The target is Mini-ribonuclease 3 from Bacillales.

Target sequence: MDMNLLFYPPDKNPALIHPLVLAYVGDAIFELFIRQVVISQPNQRPNYLHRTATRYVSAKAQSKALEQWLPLLTEEEQDVVRRGRNAKSGSIPKNADVLEYRHSTAMECLIGYLHYKGEHARLRELLDMLINK

Starting minibinder sequence: SRKEEVAEMILEEMRRFAAEMNRIIASLKEDGDVSDGDIQKAEDYRDFKVSKYKNTADAVLNQ

Predicted structure:
Amino acid sequence: MDMNLLFYPPDKNPALIHPLVLAYVGDAIFELFIRQVVISQPNQRPNYLHRTATRYVSAKAQSKALEQWLPLLTEEEQDVVRRGRNAKSGSIPKNADVLEYRHSTAMECLIGYLHYKGEHARLRELLDMLINK
Amino acid sequence: SRKEEVAEMILEEMRRFAAEMNRIIASLKEDGDVSDGDIQKAEDYRDFKVSKYKNTADAVLNQ
Repeated sequence: MDMNLLFYPPDKNPALIHPLVLAYVGDAIFELFIRQVVISQPNQRPNYLHRTATRYVSAKAQSKALEQWLPLLTEEEQDVVRRGRNAKSGSIPKNADVLEYRHSTAMECLIGYLHYKGEHARLRELLDMLINK
Repeated sequence: SRKEEVAEMILEEMRRFAAEMNRIIASLKEDGDVSDGDIQKAEDYRDFKVSKYKNTADAVLNQ
């Protein structure tokens, strides 16, 4: 499917993929989504676009996105979030909020999971909740 | 090994990302319309993503 970005299906069950590897893919998907949202806005200056995009992709913003999703998640999705939140993170910036960092990883892990599981409508539903609020 | 090759690909991506962010941050510092707070947010975002790359590379190596 052209709207399906799963060009290389995983070689194992998405639930068995390391949470940080899922988050790595989820980060790319989220960045692509946000860049398309930002480009759709009237101001196209590069510095404005960058400042606007970082409003959505910062650790704080991603942590808030997860909090918005949590009451709407299935048990399966909540398990993925827990795996992402609990993943070992030995390199966190000194000035960063550790809980925000872990929640941002959990958020990205869920995106990557839904992508590899082929739940594209569900993924779009969750991503759409974050826009124009 | 394959794990080492993948981890090195991730770290190379990290270095390219950091270089691009540093160019953007330098441009923001030259722009009179950009506040110190906005510059700090860009620096925090760079550091945040760099940490994510490092942790992913470590996970790949230690699987």

All structures and outcomes here are computed, with a score of the predicted interface standing in for an assay.

The first candidate carries T56V, in the binder's second helix, and the modelled interface improves. Thr56 rests against the target's Tyr24, while valine keeps that contact and also reaches Leu20 and Val21 on the same target helix. The two side chains have nearly the same shape, but valine has a methyl group in place of the hydroxyl, which probably suits this nonpolar patch. The gain comes despite the loss of a hydrogen bond from the backbone of binder Ser51 to target Tyr101. T56V is carried forward.

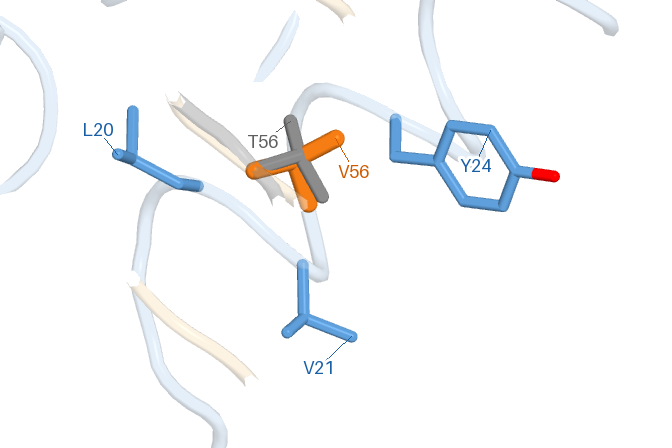
T56V, with the old side chain in gray, the new one in orange, and target Leu20, Val21 and Tyr24 in blue. These views use one predicted model apiece and draw its polar contacts as dashes; the text follows the consensus of the predictions, so the two can differ.

Combining I24V in the first helix with D38F in the second gives a candidate predicted to bind much worse. Valine touches the target's His50 just as isoleucine does. Phenylalanine lies against target Arg51 but cannot replace the salt bridge that Asp38 makes with it. Losing that charge pair is a plausible cause, although this candidate alone cannot separate the two substitutions. Neither is kept.

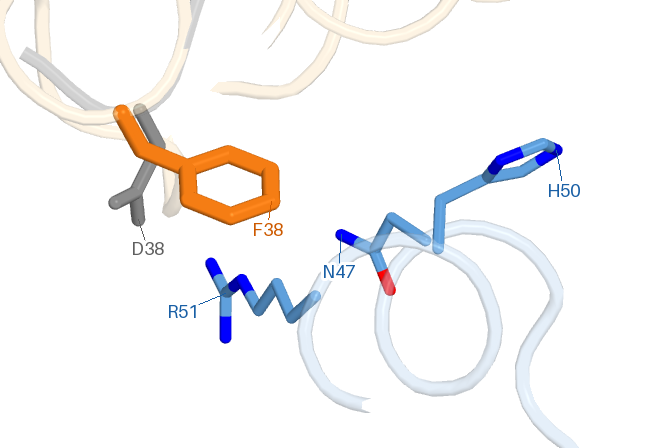
D38F shown with target Asn47, His50 and Arg51.

Y53F, in the second helix, is predicted to be tolerated. Either ring packs against the target's Tyr24, suggesting that the hydroxyl of binder Tyr53 contributes little. A salt bridge appears between binder Lys49 and target Glu31 without an overall benefit, and the best design so far retains tyrosine.

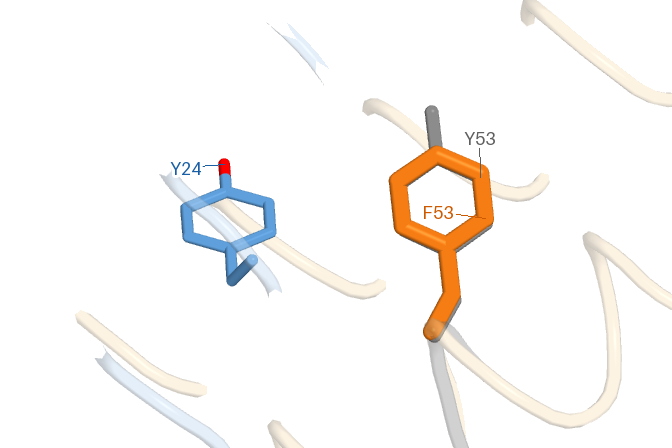
Y53F beside target Tyr24.

With F48L, midway along the second helix, the candidate is about level by the score. Phe48 spreads across the target's Ser58, Ala59, Tyr101 and Ser104, whereas the smaller leucine reaches only Ala59 and Tyr101. Elsewhere, binder Lys49 gains a salt bridge to target Glu31 and binder Lys52 settles against target Glu108, while hydrogen bonds from binder Asp31 to target Asn47 and from Lys52 to target Thr105 disappear. An aromatic ring seems dispensable here, but the substitution is not adopted.

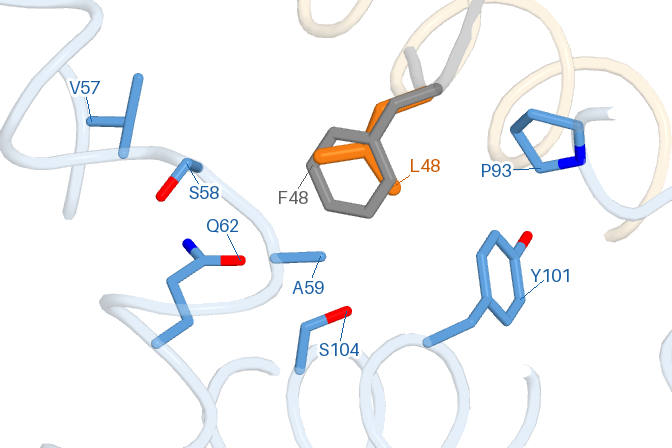
F48L among target residues including Ser58, Ala59, Tyr101 and Ser104.

The modelled interface deteriorates sharply with V56E. Where valine sits against the target's Leu20, Val21 and Tyr24, the glutamate cannot be placed reliably, so there are no new contacts to interpret. A likely explanation is the cost of stripping water from a charged carboxylate to bury it against a hydrophobic surface. Val56 stays.

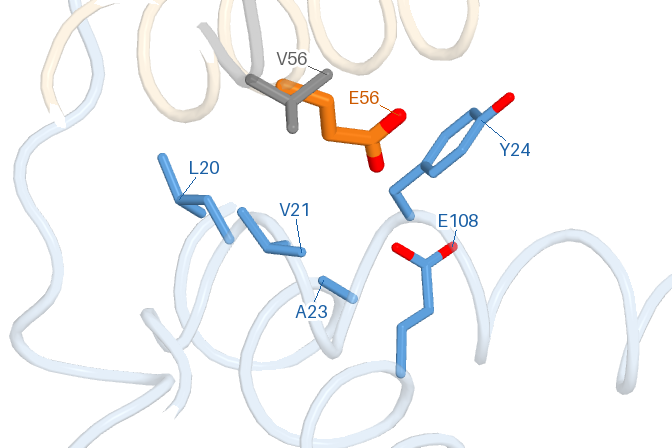
V56E with target Leu20, Val21, Ala23, Tyr24 and Glu108.

D31S, in the loop between the binder's helices, leaves predicted binding essentially unchanged. Asp31 forms a hydrogen bond with the target's Asn47, and the shorter serine finds no lasting partner. That bond appears to be worth little on its own, perhaps because water can satisfy the same groups. The best design so far keeps aspartate.

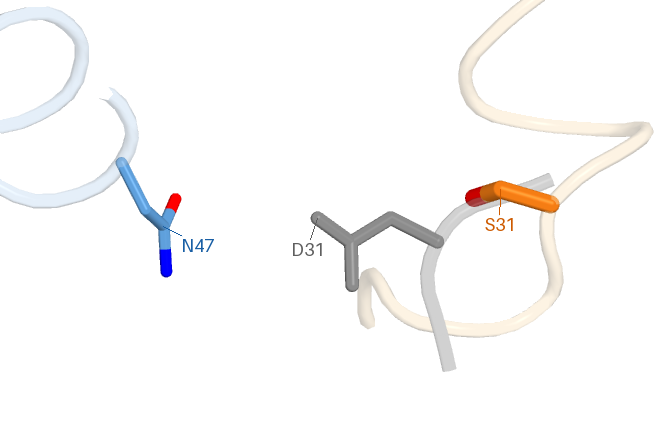
D31S near target Asn47.

The F48Y candidate is inferior by the score. Tyrosine preserves the packing against target Ala59, Tyr101 and Ser104, loses Ser58, and adds hydrogen bonds to Gln62 and Ser104. Meanwhile, binder Lys52 loses its own hydrogen bonds to target Ser104 and Thr105. The added hydroxyl may compete with an existing polar network, which illustrates why a new hydrogen bond need not be a net gain. The substitution is dropped.

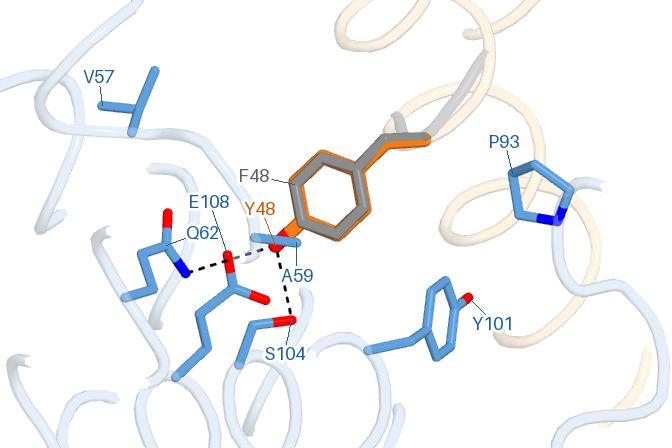
F48Y surrounded by target residues including Ala59, Gln62, Tyr101 and Ser104.

D38P and S51V, made together in the second helix, are predicted to be severely damaging. Proline gives up the salt bridge to target Arg51 and, lacking a backbone amide hydrogen, may also disturb the helix. Val51 adds target Ile92 to serine's contacts with Pro93 and Tyr101. Other contacts shift too: binder Phe48 takes over from Asp47 against target Pro93, binder Asp31 lets go of target Asn47, and binder Lys52 gains a salt bridge to target Asp27 while losing its backbone hydrogen bond to Tyr101. The blame cannot be assigned to either substitution, and both are discarded.

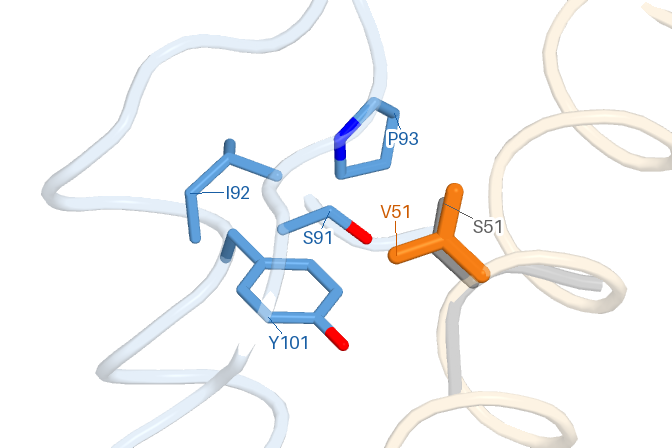
S51V with target Ser91, Ile92, Pro93 and Tyr101.

A candidate with I10S, in the first helix, is predicted to bind far worse. Ile10 lies against the target's Tyr24, the same ring that binder Val56 touches, but with serine the prediction yields no dependable arrangement. A small polar side chain presumably leaves a gap in this hydrophobic cluster, and it might also loosen the packing between the binder's helices. Isoleucine is retained.

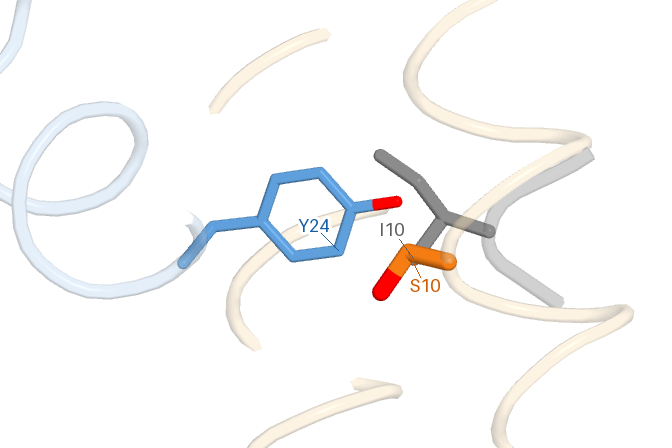
I10S next to target Tyr24.

Further along the first helix, I24M makes no appreciable difference to the modelled interface. The flexible, unbranched methionine meets the target's His50 as isoleucine does, so this contact does not seem to demand an exact shape. The substitution is not carried forward.

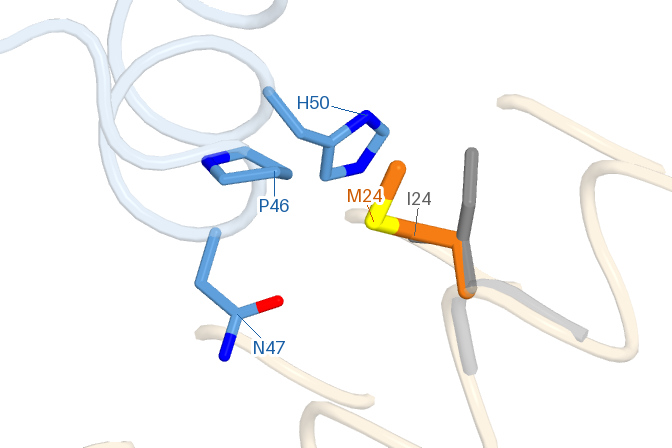
I24M with target Pro46, Asn47 and His50.

I24V on its own is predicted to be tolerated. Although one carbon smaller than isoleucine, valine still reaches target His50. This clarifies the earlier pairing of I24V with D38F: the large loss there probably comes from D38F, either alone or through the combination. Valine offers no advantage, so Ile24 remains.

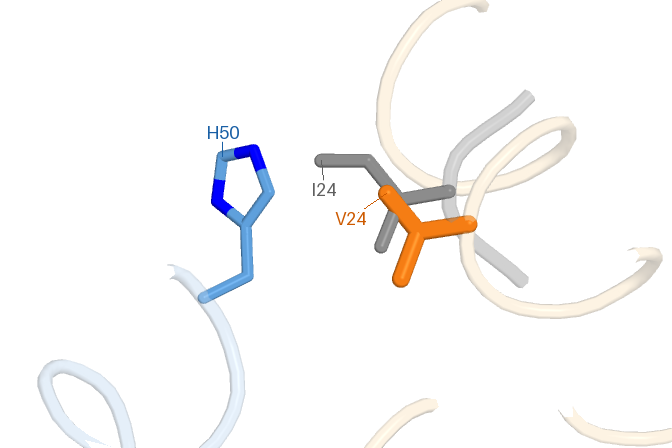
I24V beside target His50.

K41E reverses a charge early in the second helix, and the candidate is superior by the score. Neither lysine nor glutamate makes a persistent contact with the target, and the only change in contacts is the return of the hydrogen bond from the backbone of binder Ser51 to target Tyr101. The contacts at position 41 therefore do not explain the result. A longer-range electrostatic effect, perhaps involving basic target residues such as Arg51, is possible but unproven. K41E joins T56V in the best design so far.

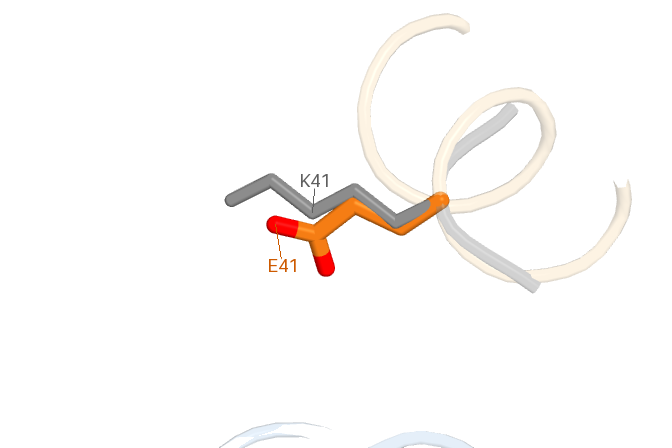
K41E, with no target residue close enough to be drawn.

Predicted binding holds steady with V34T, in the connecting loop. Val34 has no consistent contact with the target, and threonine only grazes target Arg51. Exchanging a methyl and a hydroxyl matters at binder position 56 but not here, plausibly because this site lies at the edge of the interface. Valine is kept.

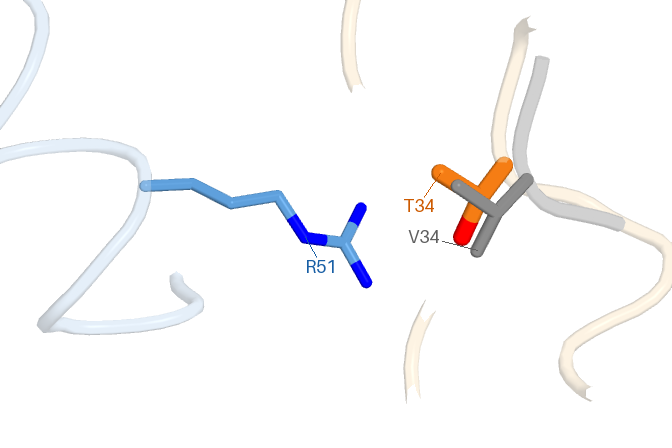
V34T near target Arg51.

S27N, late in the first helix, is neither superior nor inferior by the score. Serine does not engage the target in any sustained way, and the longer amide of asparagine finds no partner either, which fits the neutral outcome. Ser27 stays in place.

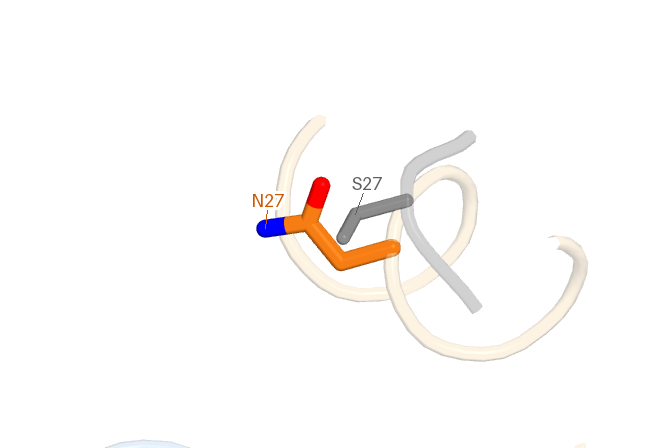
S27N, with no target residue near enough to show.

Near the start of the second helix, G37A is predicted to be tolerated. Neither residue holds a contact with the target. Alanine generally favors a helix more than glycine does, but any such stabilization does not register at the modelled interface, and the substitution is left out.

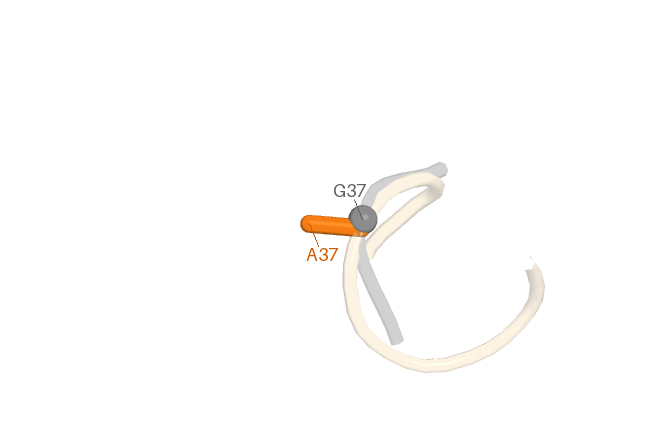
G37A, with no target residue within drawing distance.

I24V is tried again, now in the design containing Glu41, and the modelled interface is about as good as before. Valine maintains the contact with target His50, while the binder's terminal Gln63 slips off target His18 at no evident cost. The tolerance at position 24 thus holds in both backgrounds, and the best design so far is unchanged.

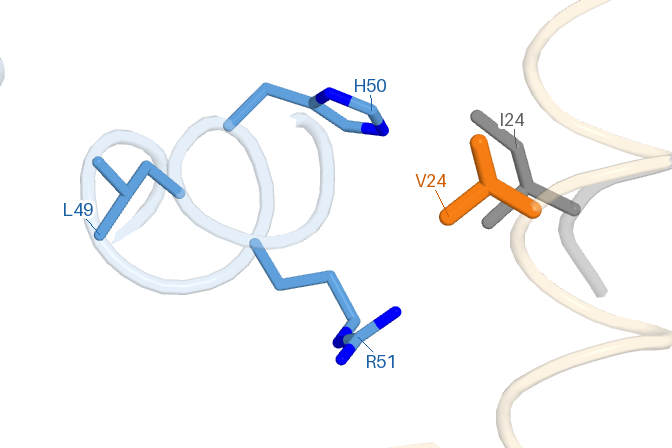
I24V with target Leu49, His50 and Arg51.

N55T, in the second helix, is far inferior by the score. Asn55 nestles against Ser89 and Ser91 in a target loop, forming hydrogen bonds with the backbone of Gly90 and Ser91 and also with target Tyr101. Threonine touches target Leu20 and Ser89 but makes none of those bonds. Binder Lys54 also loses touch with Ser91, and a new hydrogen bond from binder Ser51 to Tyr101 does not compensate. The loop probably needs the reach of asparagine's amide, with its separate donor and acceptor. Asn55 is retained.

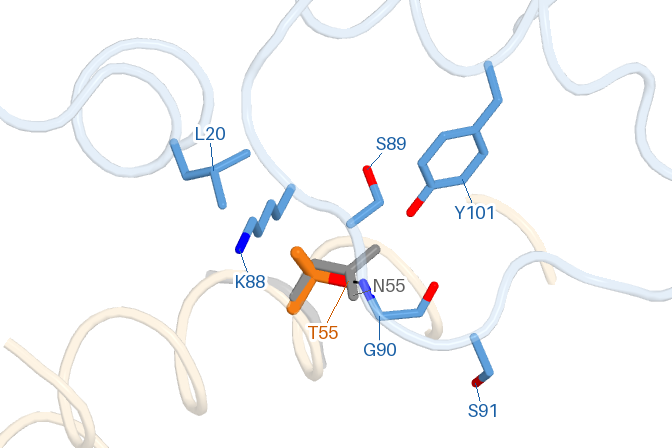
N55T with target residues including Leu20, Ser89, Gly90, Ser91 and Tyr101.

M21R in the first helix, together with F48L in the second, is predicted to be advantageous. Met21 has no stable target contact at this stage, and arginine only brushes target Thr54. Leu48 again keeps target Ala59 and Tyr101 while giving up Ser58 and Ser104. Around the binder's connecting loop, Ser27 gains a hydrogen bond to target Asn47, Leu28 meets target Arg51, and Asp31 forms a salt bridge with target Arg45. In exchange, binder Ser51 loses its hydrogen bonds to target Ser91 and Tyr101, and binder Lys52 loses its bond to target Thr105.

The pattern suggests a small shift in how the binder sits. F48L is neutral alone, which hints at a role for Arg21, but that comparison predates K41E and M21R is never tried separately. The credit goes to the pair, and both are kept.

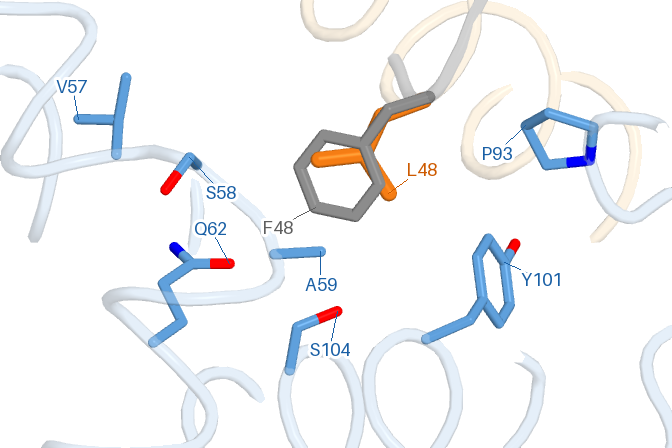
F48L with nearby target residues including Ser58, Ala59, Tyr101 and Ser104.

The best design overall carries M21R, K41E, F48L and T56V. It is predicted to bind far better than the starting design, and its interface is modelled with confidence.

Final sequence: SRKEEVAEMILEEMRRFAAERNRIIASLKEDGDVSDGDIQEAEDYRDLKVSKYKNVADAVLNQ

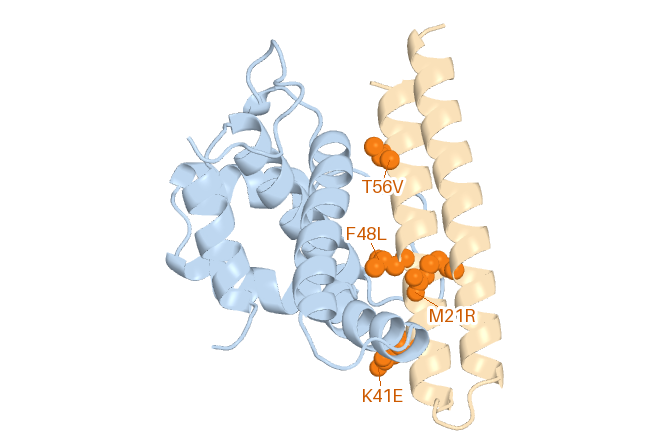
The final complex, with the target in pale blue, the binder in pale orange, and the side chains from M21R, K41E, F48L and T56V as orange spheres.

The predictions favor a binder that covers the target's Leu20, Val21 and Tyr24 with nonpolar side chains. Binder Val56 spans this patch, while Ile10 and an aromatic ring at position 53 flank Tyr24. Beside it, they favor asparagine at position 55 to bond with the target's loop backbone. Position 48 suits a hydrophobic residue, leucine or phenylalanine, against target Ala59 and Tyr101. Aspartate at 38, opposite target Arg51, looks worth keeping, though it is replaced only in double substitutions. Glu41 is favored, as is Arg21 in company with Leu48, for reasons the contacts leave unclear. Binder Lys49 pairs with target Asp27 and Glu31, and binder Lys52 with target Glu108, but neither lysine is tested by substitution.

The predictions argue against glutamate or threonine at binder position 56, serine at 10, threonine at 55, tyrosine at 48, probably phenylalanine at 38, and the combination of Pro38 with Val51. Binder positions 24, 27, 31, 34, 37 and 53 accept the modest substitutions tried there, with no predicted gain or loss.